The target is a DNA-binding response regulator from Chloroflexota, or possibly one domain of it.

Target sequence: MSDANIHPKILVIDDDPAQCDMIAETLSAEGYRVRKANSGAEGLELFKADPPDMVVVDFAMPAMNGIEFVTAMRAIETRRTLVLMVAGYAQGFLAALDVSGGVDSYLIKPILKHDLLARVADLFAGRF

Starting minibinder: QEYFSFQEVLDALVAIARRSPLTERDKVRLAMFVEYLFRRLERKYGVDSSDITREDLEEVAEEFRRYLERVLRESRRREAQ

The two are predicted to dock like this:
Amino acid sequence: MSDANIHPKILVIDDDPAQCDMIAETLSAEGYRVRKANSGAEGLELFKADPPDMVVVDFAMPAMNGIEFVTAMRAIETRRTLVLMVAGYAQGFLAALDVSGGVDSYLIKPILKHDLLARVADLFAGRF
Amino acid sequence: QEYFSFQEVLDALVAIARRSPLTERDKVRLAMFVEYLFRRLERKYGVDSSDITREDLEEVAEEFRRYLERVLRESRRREAQ
């Protein structure tokens, strides 16, 4: 049985290092295998090298925002990757309505740990 | 359920909006109104609250429904012209 089947792989992409670390540490403590990126471009390189089961990506990033990242990722993925978008209120609302953008779920900032864990668990269980 | 988080309130508004066909312009208008409603909730409850009452959720949802209906009516009139 591969590590992906026992310990799902999650890639966290957020240009704010403190928020990225907090998300990654929260998910690692629950047993997920977590990688971190602080830009969309770094995120794409990590995605190509070791495709995750889920991406947790912030919308508001310089150079390549979260929607642009998801668009690029969807163009190169070989199987459906779950996407959890982190955003402010307006952007979170828009992301939740964007059926063509490929975002599976969203969290509004500031992120509460229990909301993050519940949302990730629901996505892996197919409950969203 | 008597108390709600900001996330749960947002989920409720998204569910309301998904019932109607929306242009991209409509979605942006609704998103700006969501921002307004949530800034108001923040002033009352603070940013990390899970203590939003059912009464406040229902008030916000009703206010959102009224705004959505206005957006849809204005969108139909523009297309009819």
């Amino acid at each position: 049985m591969s590590d992906a089947n026992i310990h799902p792989k999650i890639l966290v992409i957020d240009d704010d290092p403190a928020q990225c670390d907090m998300i990654a540490e929260t998910l690692s403590a629950e047993g997920y295998r977590v990688r971190k990126a602080n830009s969309g471009a770094e995120g794409l390189e990590l995605f190509k090298a070791d495709p995750p089961d889920m991406v947790v990506v912030d919308f508001a990033m310089p150079a390549m925002n979260g929607i642009e990242f998801v668009t690029a990722m969807r163009a190169i993925e070989t199987r459906r990757t779950l996407v959890l978008m982190v955003a402010g209120y307006a952007q979170g609302f828009l992301a939740a309505l964007d059926v063509s953008g490929g975002v599976d779920s969203y969290l509004i900032k500031p992120i509460l740990k229990h909301d993050l864990l519940a949302r990730v668990a629901d996505l892996f269980a197919g409950r969203f | 359920q008597e108390y709600f988080s900001f996330q749960e309130v947002l989920d409720a508004l998204v569910a309301i909006a998904r019932r109607s066909p929306l242009t991209e312009r409509d979605k942006v208008r609704l998103a700006m109104f969501v921002e307004y409603l949530f800034r108001r909730l923040e002033r009352k409850y603070g940013v990390d609250s899970s203590d939003i009452t059912r009464e406040d959720l229902e008030e916000v949802a009703e206010e959102f429904r009224r705004y959505l209906e206005r957006v849809l009516r204005e969108s139909r009139r523009r297309e009819a012209q």

All structures and binding outcomes here are computed predictions, not measurements.

## Trial 1

The binder's second helix takes p.Glu35Met and p.Phe38Met, a pair predicted to boost binding. Both old side chains lie against target Tyr89, as do both methionines, although the hydrogen bond from Glu35 to the backbone of target Ala90 disappears. Flexible, nonpolar side chains may fit around the tyrosine ring more easily. The two edits share the credit and enter the running best.

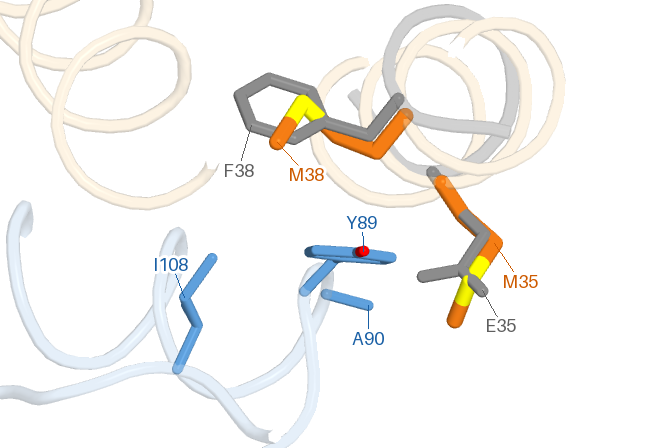
Edits p.Glu35Met and p.Phe38Met with target Tyr89, Ala90 and Ile108; in close-ups, old side chains are gray, new ones orange and target residues blue. In every panel, a dashed line is a polar contact in that particular model; the text follows the consensus of the predictions, so the two can differ.

## Trial 2

Combining p.Asp11Leu in the first helix with p.Ala31Arg in the second gives a large predicted loss. Asp11 forms a hydrogen bond with target Tyr106 and a salt bridge with target Arg119, and leucine can make neither. Arg31 still meets target Ala90 and Leu94, but brings bulk and charge to a nonpolar patch. Binder Gln7 also loses its hydrogen bond to the backbone of target Ile108. Either edit could be responsible, and neither is kept.

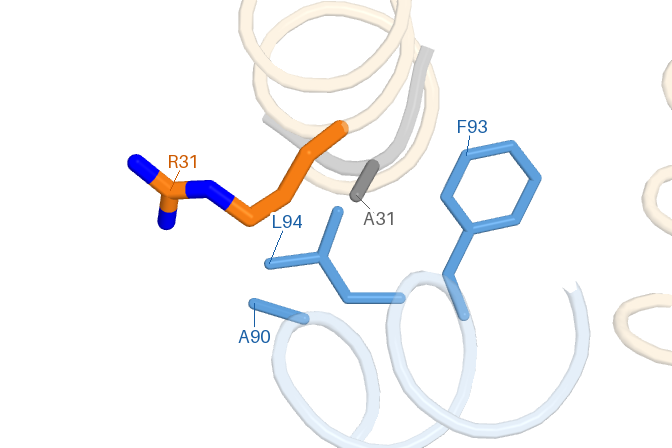
Edit p.Ala31Arg with target Ala90, Phe93 and Leu94.

## Trial 3

With p.Lys27Val in the second helix and p.Asp48Gly in the following loop, predicted affinity is about the same. Valine turns a glancing contact with target Leu97 into a firmer one, while position 48 only brushes target Pro110 and Leu112 with either residue. Both sites appear peripheral, and the running best stands.

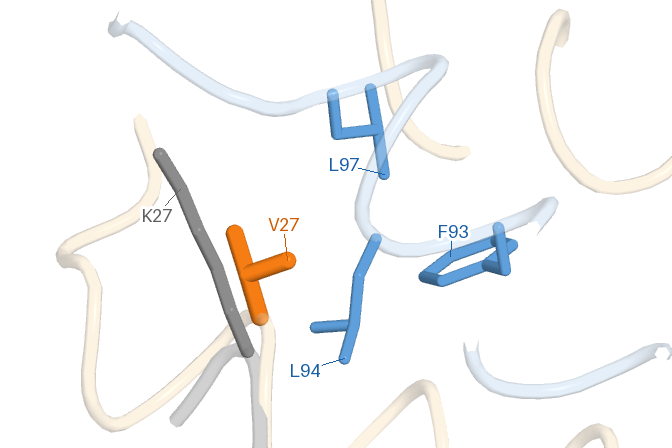
Edit p.Lys27Val with target Phe93, Leu94 and Leu97.

## Trial 4

Two first-helix edits, p.Leu10Phe and p.Arg18Glu, yield a predicted gain. Leu10 touches target Phe93 and Tyr106, whereas the phenylalanine reaches across target Tyr89, Gly92, Phe93 and Ile108. Glycine's lack of a side chain may leave room for the ring. Glu18 gives up arginine's hydrogen bond to the backbone of target Ala96, so Phe10 is the likelier source of the gain, though this trial does not isolate it. Both edits are carried forward.

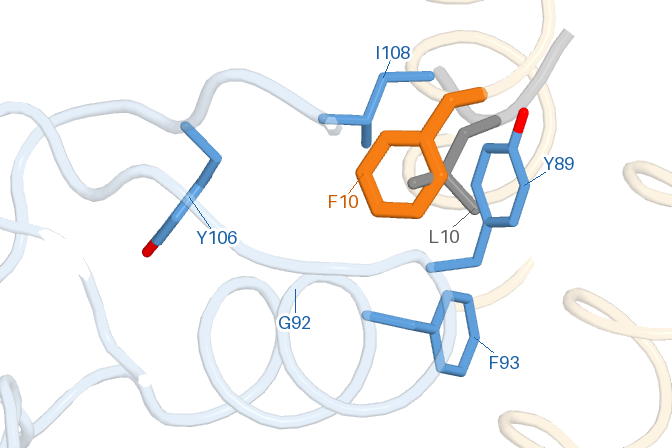
Edit p.Leu10Phe with target Tyr89, Gly92, Phe93, Tyr106 and Ile108.

## Trial 5

Predicted affinity is lower with p.Phe6Val in the first helix and p.Ser49Thr in the loop, so both are dropped. Valine sits against target Tyr89, which Phe6 only grazes, and position 49 stays in marginal contact with target Leu112. These contacts do not explain the loss, though valine's weak preference for helices could contribute.

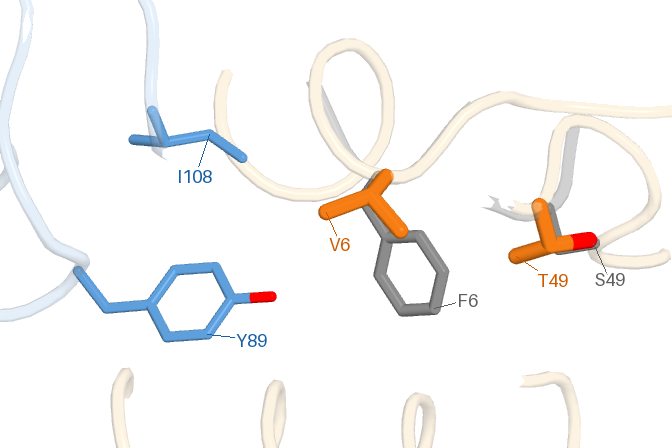
Edits p.Phe6Val and p.Ser49Thr with target Tyr89 and Ile108.

## Trial 6

Together, p.Ala31Leu and the loop edit p.Ser50His are predicted to diminish binding sharply, and are rejected. The variant cannot be placed reliably on the target, so its contacts are unknown. In the running best, Ala31 nestles against target Ala90, Phe93 and Leu94, while Ser50 hardly reaches target Leu112. Crowding at position 31 is the more plausible cause: even a nonpolar side chain may be too large there.

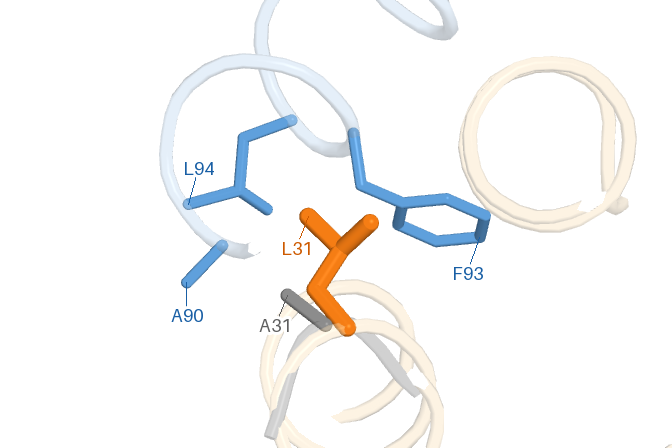
Edit p.Ala31Leu, laid onto the earlier design's pose, with target Ala90, Phe93 and Leu94.

## Trial 7

In the first helix, p.Gln7Met and p.Val14Trp bring a large predicted loss, with no dependable binding pose. Gln7 lies along target Leu107, Asp115 and Arg119 and forms a hydrogen bond to the backbone of target Ile108, which methionine is poorly equipped to replace. Val14 fits against target Phe93 and Ala96, where tryptophan may lack room. Either change could disrupt the interface, and the running best keeps neither.

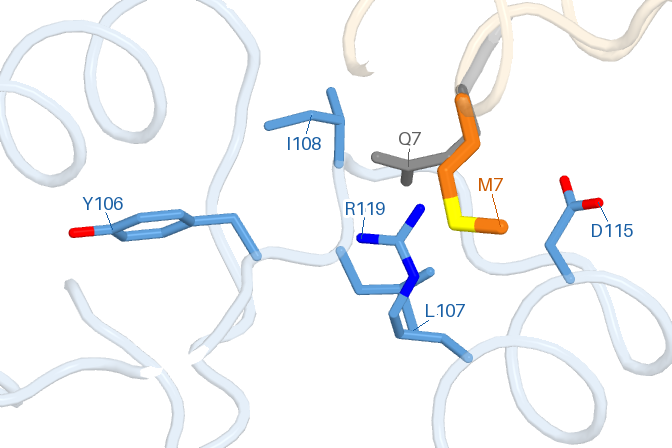
Edit p.Gln7Met with target Tyr106, Leu107, Ile108, Asp115 and Arg119.

## Trial 8

The reversion p.Phe10Leu, paired with p.Glu55Ala in the third helix, is predicted to be harmful. Leucine retreats to target Phe93 and Tyr106, giving up the ring's contacts with target Tyr89, Gly92 and Ile108. Position 55 has no stable contact with the target before or after. This strengthens the case for Phe10, although an effect of Ala55 on the binder's own fold remains possible. Both edits are discarded.

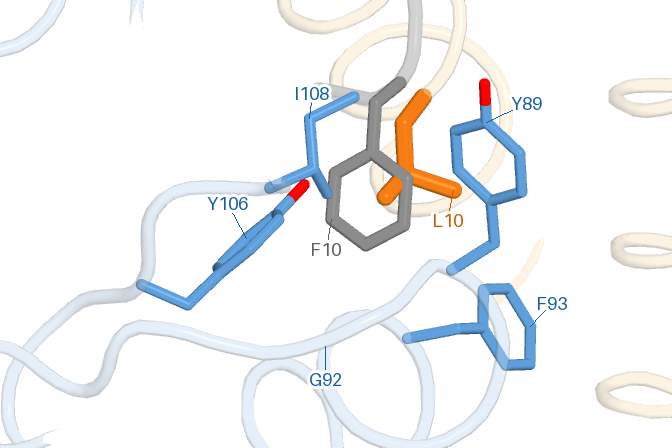
Edit p.Phe10Leu with target Tyr89, Gly92, Phe93, Tyr106 and Ile108.

## Trial 9

The loop edits p.Asp48Met and p.Ser50Phe are predicted to be harmless, but no more than that. Met48 adds target Pro110 to the existing contact with target Leu112, and Phe50 reaches target His114. Extra nonpolar contact at this edge seems to earn little, so the running best is unchanged. The tolerance of a large ring at position 50 also points toward Leu31 as the problem in trial 6.

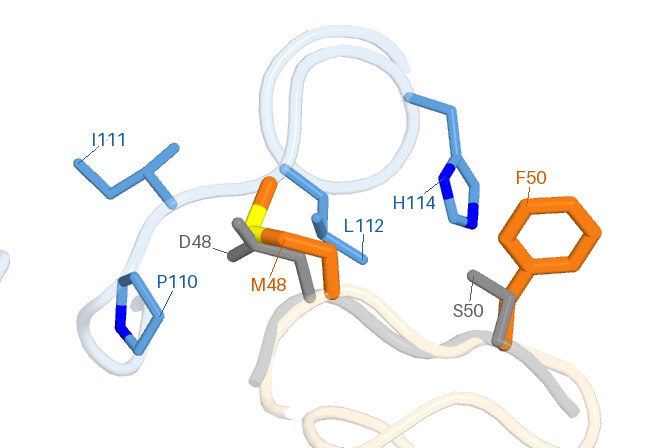
Edits p.Asp48Met and p.Ser50Phe with target Pro110, Ile111, Leu112 and His114.

## Trial 10

A predicted loss follows p.Lys27Leu and p.Glu42Val, both in the second helix. Leu27 touches target Leu97 just as lysine does. Glu42, however, both rests against target Tyr89 and forms a hydrogen bond with it, while the short, nonpolar valine scarcely reaches it. Losing that polar partner is the likelier explanation. Neither edit is retained.

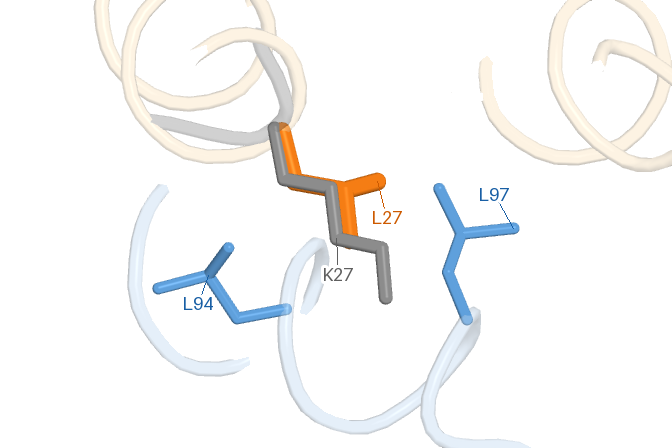
Edit p.Lys27Leu with target Leu94 and Leu97.

## Trial 11

When the first helix carries p.Ala17Ile and p.Glu18Lys, predicted affinity is far lower, and the pair is set aside. No trustworthy pose emerges. Ala17 sits against target Phe93, where a branched side chain could force the helices apart. Glu18 only skims target Leu97, and that position has already accommodated a positive charge, so suspicion falls mainly on Ile17.

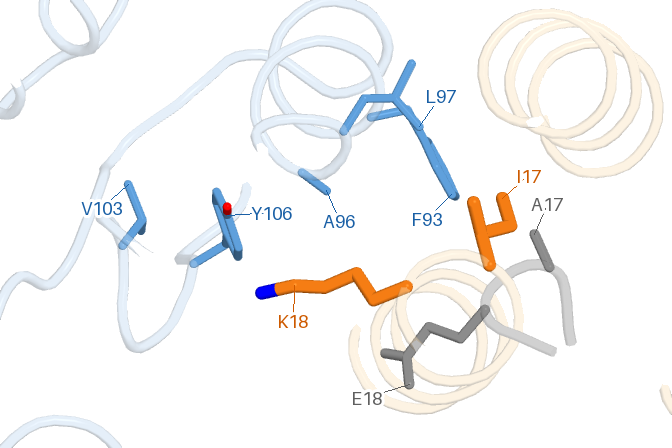
Edits p.Ala17Ile and p.Glu18Lys with target Phe93, Ala96, Leu97, Val103 and Tyr106.

## Trial 12

The pair p.Phe10Ser and p.Met35Phe is predicted to diminish binding. Serine forms hydrogen bonds with target Tyr106 and still touches target Ile108, but abandons target Tyr89, Gly92 and Phe93. Phe35 meets target Tyr89 as methionine does. As in trial 8, removing the ring at position 10 accompanies a loss, and the new hydrogen bonds apparently do not compensate. Phe10 and Met35 stay.

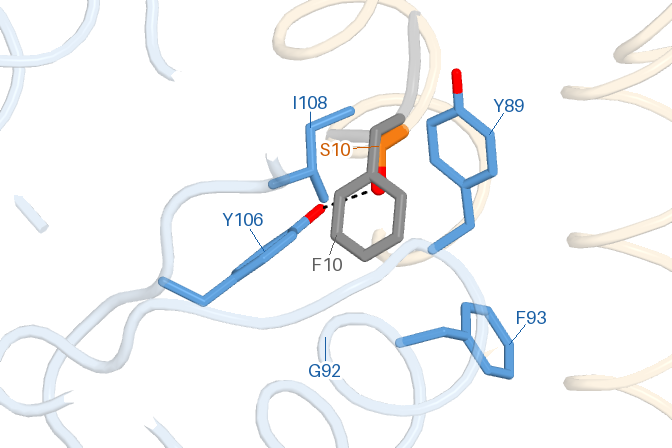
Edit p.Phe10Ser with target Tyr89, Gly92, Phe93, Tyr106 and Ile108.

## Trial 13

Introducing p.Phe6Ile and p.Lys27Arg produces a predicted loss, and the running best holds. Ile6 makes closer contact with target Tyr89, Arg27 keeps the contact with target Leu97, and binder Gln7 slips away from target Asp115. The contacts offer no clear cause. Still, both trials that put a beta-branched residue at position 6 fare worse, hinting that Phe6 supports the binder's own structure.

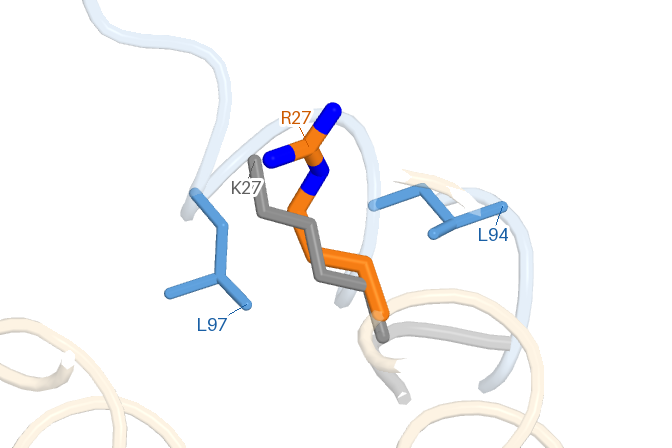
Edit p.Lys27Arg with target Leu94 and Leu97.

## Trial 14

Predicted affinity hardly moves with p.Glu18Asp and the third-helix edit p.Phe64Leu, and neither is adopted. Asp18 remains at the fringe, grazing target Leu97 and Val99. Leu64 no longer reaches target Phe93, and binder Lys27 loses its contact with target Leu97. Those contacts seem dispensable, unless the two edits offset each other.

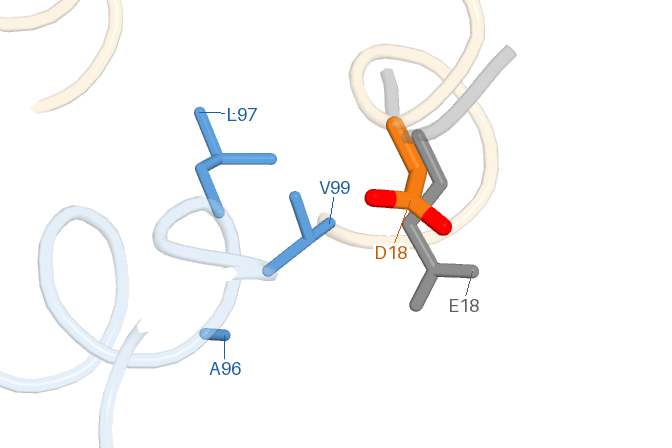
Edit p.Glu18Asp with target Ala96, Leu97 and Val99.

## Trial 15

The edits p.Val14Met and p.Ala31Tyr are predicted to be very harmful, and no convincing complex forms. Val14 and Ala31 approach target Phe93 from different binder helices, and both replacements are larger. Every enlargement at either position has come with a large predicted loss, which suggests a tight fit, though each was accompanied by another edit. The smaller residues remain.

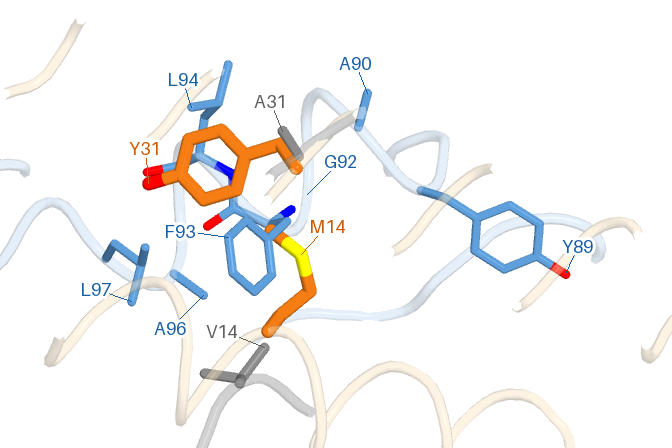
Edits p.Val14Met and p.Ala31Tyr, laid onto the earlier design's pose, with target Tyr89, Ala90, Gly92, Phe93, Leu94, Ala96 and Leu97.

## Trial 16

With p.Asp11Lys and p.Met38Lys, the predicted loss is large and the pose too uncertain to read. Lys11 would put a positive charge opposite target Arg119, replacing a salt bridge with likely repulsion. Lys38 would bring charge to methionine's nonpolar contact with target Tyr89. Both are plausible liabilities, and neither goes forward.

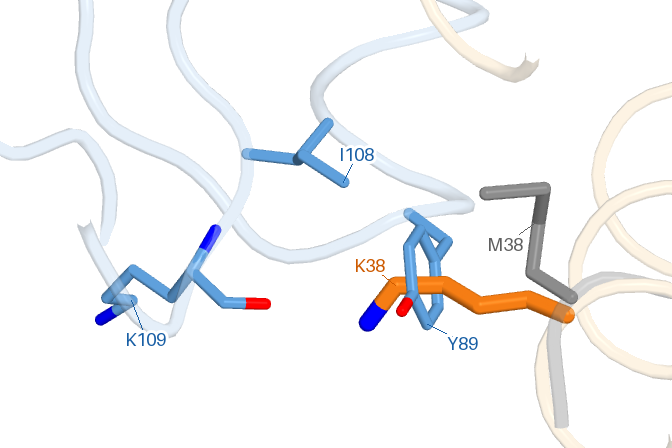
Edit p.Met38Lys, laid onto the earlier design's pose, with target Tyr89, Ile108 and Lys109.

## Trial 17

The reversion p.Glu18Arg, together with p.Asp48Gly, is predicted to be helpful, and both join the running best. Arginine regains the hydrogen bond to the backbone of target Ala96, where it can donate to a carbonyl as glutamate cannot. Gly48 loosens the loop's contact with target Leu112. Since glycine was part of a neutral pair in trial 3, Arg18 probably supplies the gain, which would mean that trial 4 improved despite its glutamate.

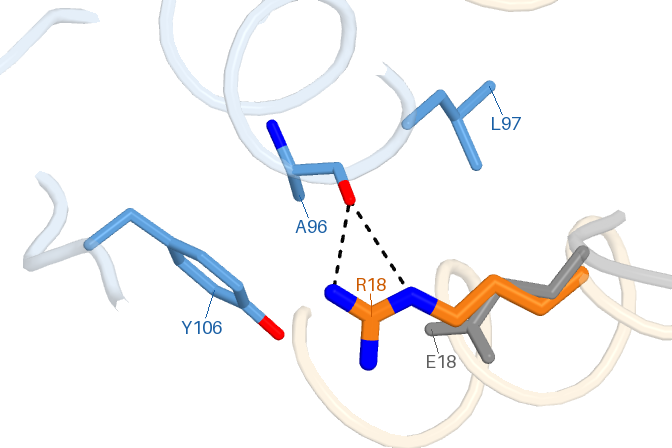
Edit p.Glu18Arg with target Ala96, Leu97 and Tyr106.

## Trial 18

Predicted affinity is much lower after p.Gln7Glu and p.Asp11Phe. Glu7 takes over the salt bridge with target Arg119 but loses glutamine's hydrogen bond to the backbone of target Ile108, along with its contacts with target Leu107 and Asp115. Phe11 leans against target Tyr106 without a hydrogen bond. A relocated salt bridge seems unable to replace the original polar network, so Gln7 and Asp11 are preserved.

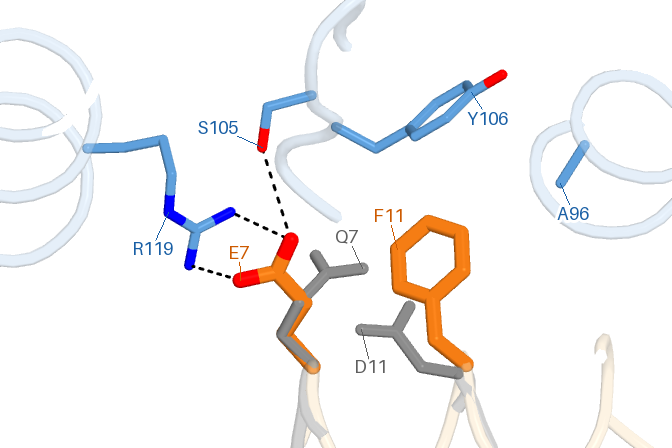
Edits p.Gln7Glu and p.Asp11Phe, with the old binder laid onto the new pose, and target Ala96, Ser105, Tyr106 and Arg119.

## Trial 19

Pairing p.Lys27Val with the loop edit p.Val47Pro gives a predicted loss, and both are left out. Val27 adds target Phe93 to the contact with target Leu97, while Pro47 largely loses valine's hold on target Pro110. Binder Gln7 also parts from target Arg119, and binder Ala17 from target Leu97. Val27 was tolerated in trial 3, so the likelier cause is proline constraining the loop.

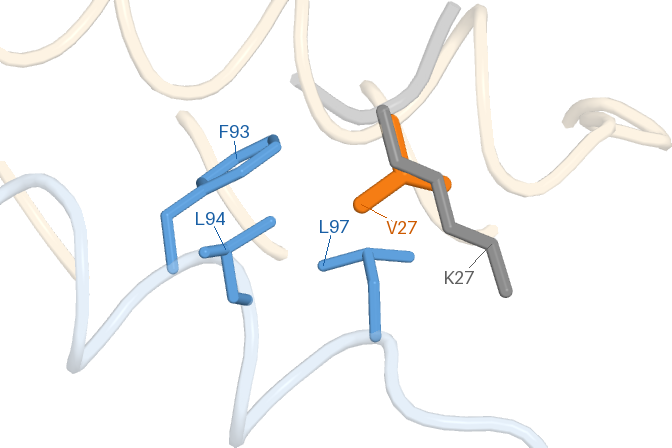
Edit p.Lys27Val with target Phe93, Leu94 and Leu97.

## The final design

The best design overall comes from trial 17. It differs from the start by p.Leu10Phe, p.Glu35Met, p.Phe38Met and p.Asp48Gly. Its predicted affinity is far higher, and its interface is modelled with confidence.

Final sequence: QEYFSFQEVFDALVAIARRSPLTERDKVRLAMFVMYLMRRLERKYGVGSSDITREDLEEVAEEFRRYLERVLRESRRREAQ

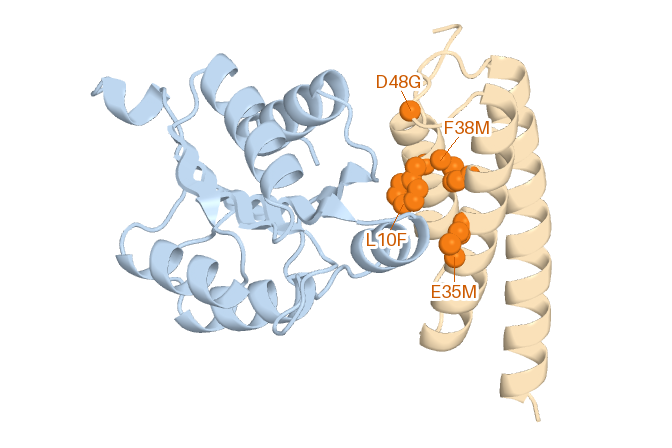
The whole final complex, with the target pale blue, the binder pale orange and side chains that differ from the start as orange spheres.

## What the target wants

The predictions favor two helices closely fitted around target Tyr89 and Phe93. Binder position 10 does best with an aromatic ring spanning both and reaching target Gly92, Tyr106 and Ile108. Around target Phe93, the preference is for compact Val14, Ala17 and Ala31, alongside the untested Leu30 and Val34. Target Tyr89 is well served by flexible methionines at binder positions 35 and 38 and a hydrogen bond from Glu42.

The favored polar residues each have specific partners: binder Gln7 bonds to the backbone of target Ile108, Asp11 to target Tyr106 and Arg119, and Arg18 to the backbone of target Ala96.

Because every trial changes a pair of residues, individual assignments remain inferences. On that footing, the predictions argue against bulk at binder positions 14, 17 and 31, replacing Gln7 or Asp11, and shrinking Phe10. More tentatively, they disfavor beta-branching at 6, lysine at 38 and proline at 47. Added nonpolar contact at 27, 48 and 50 shows no predicted benefit.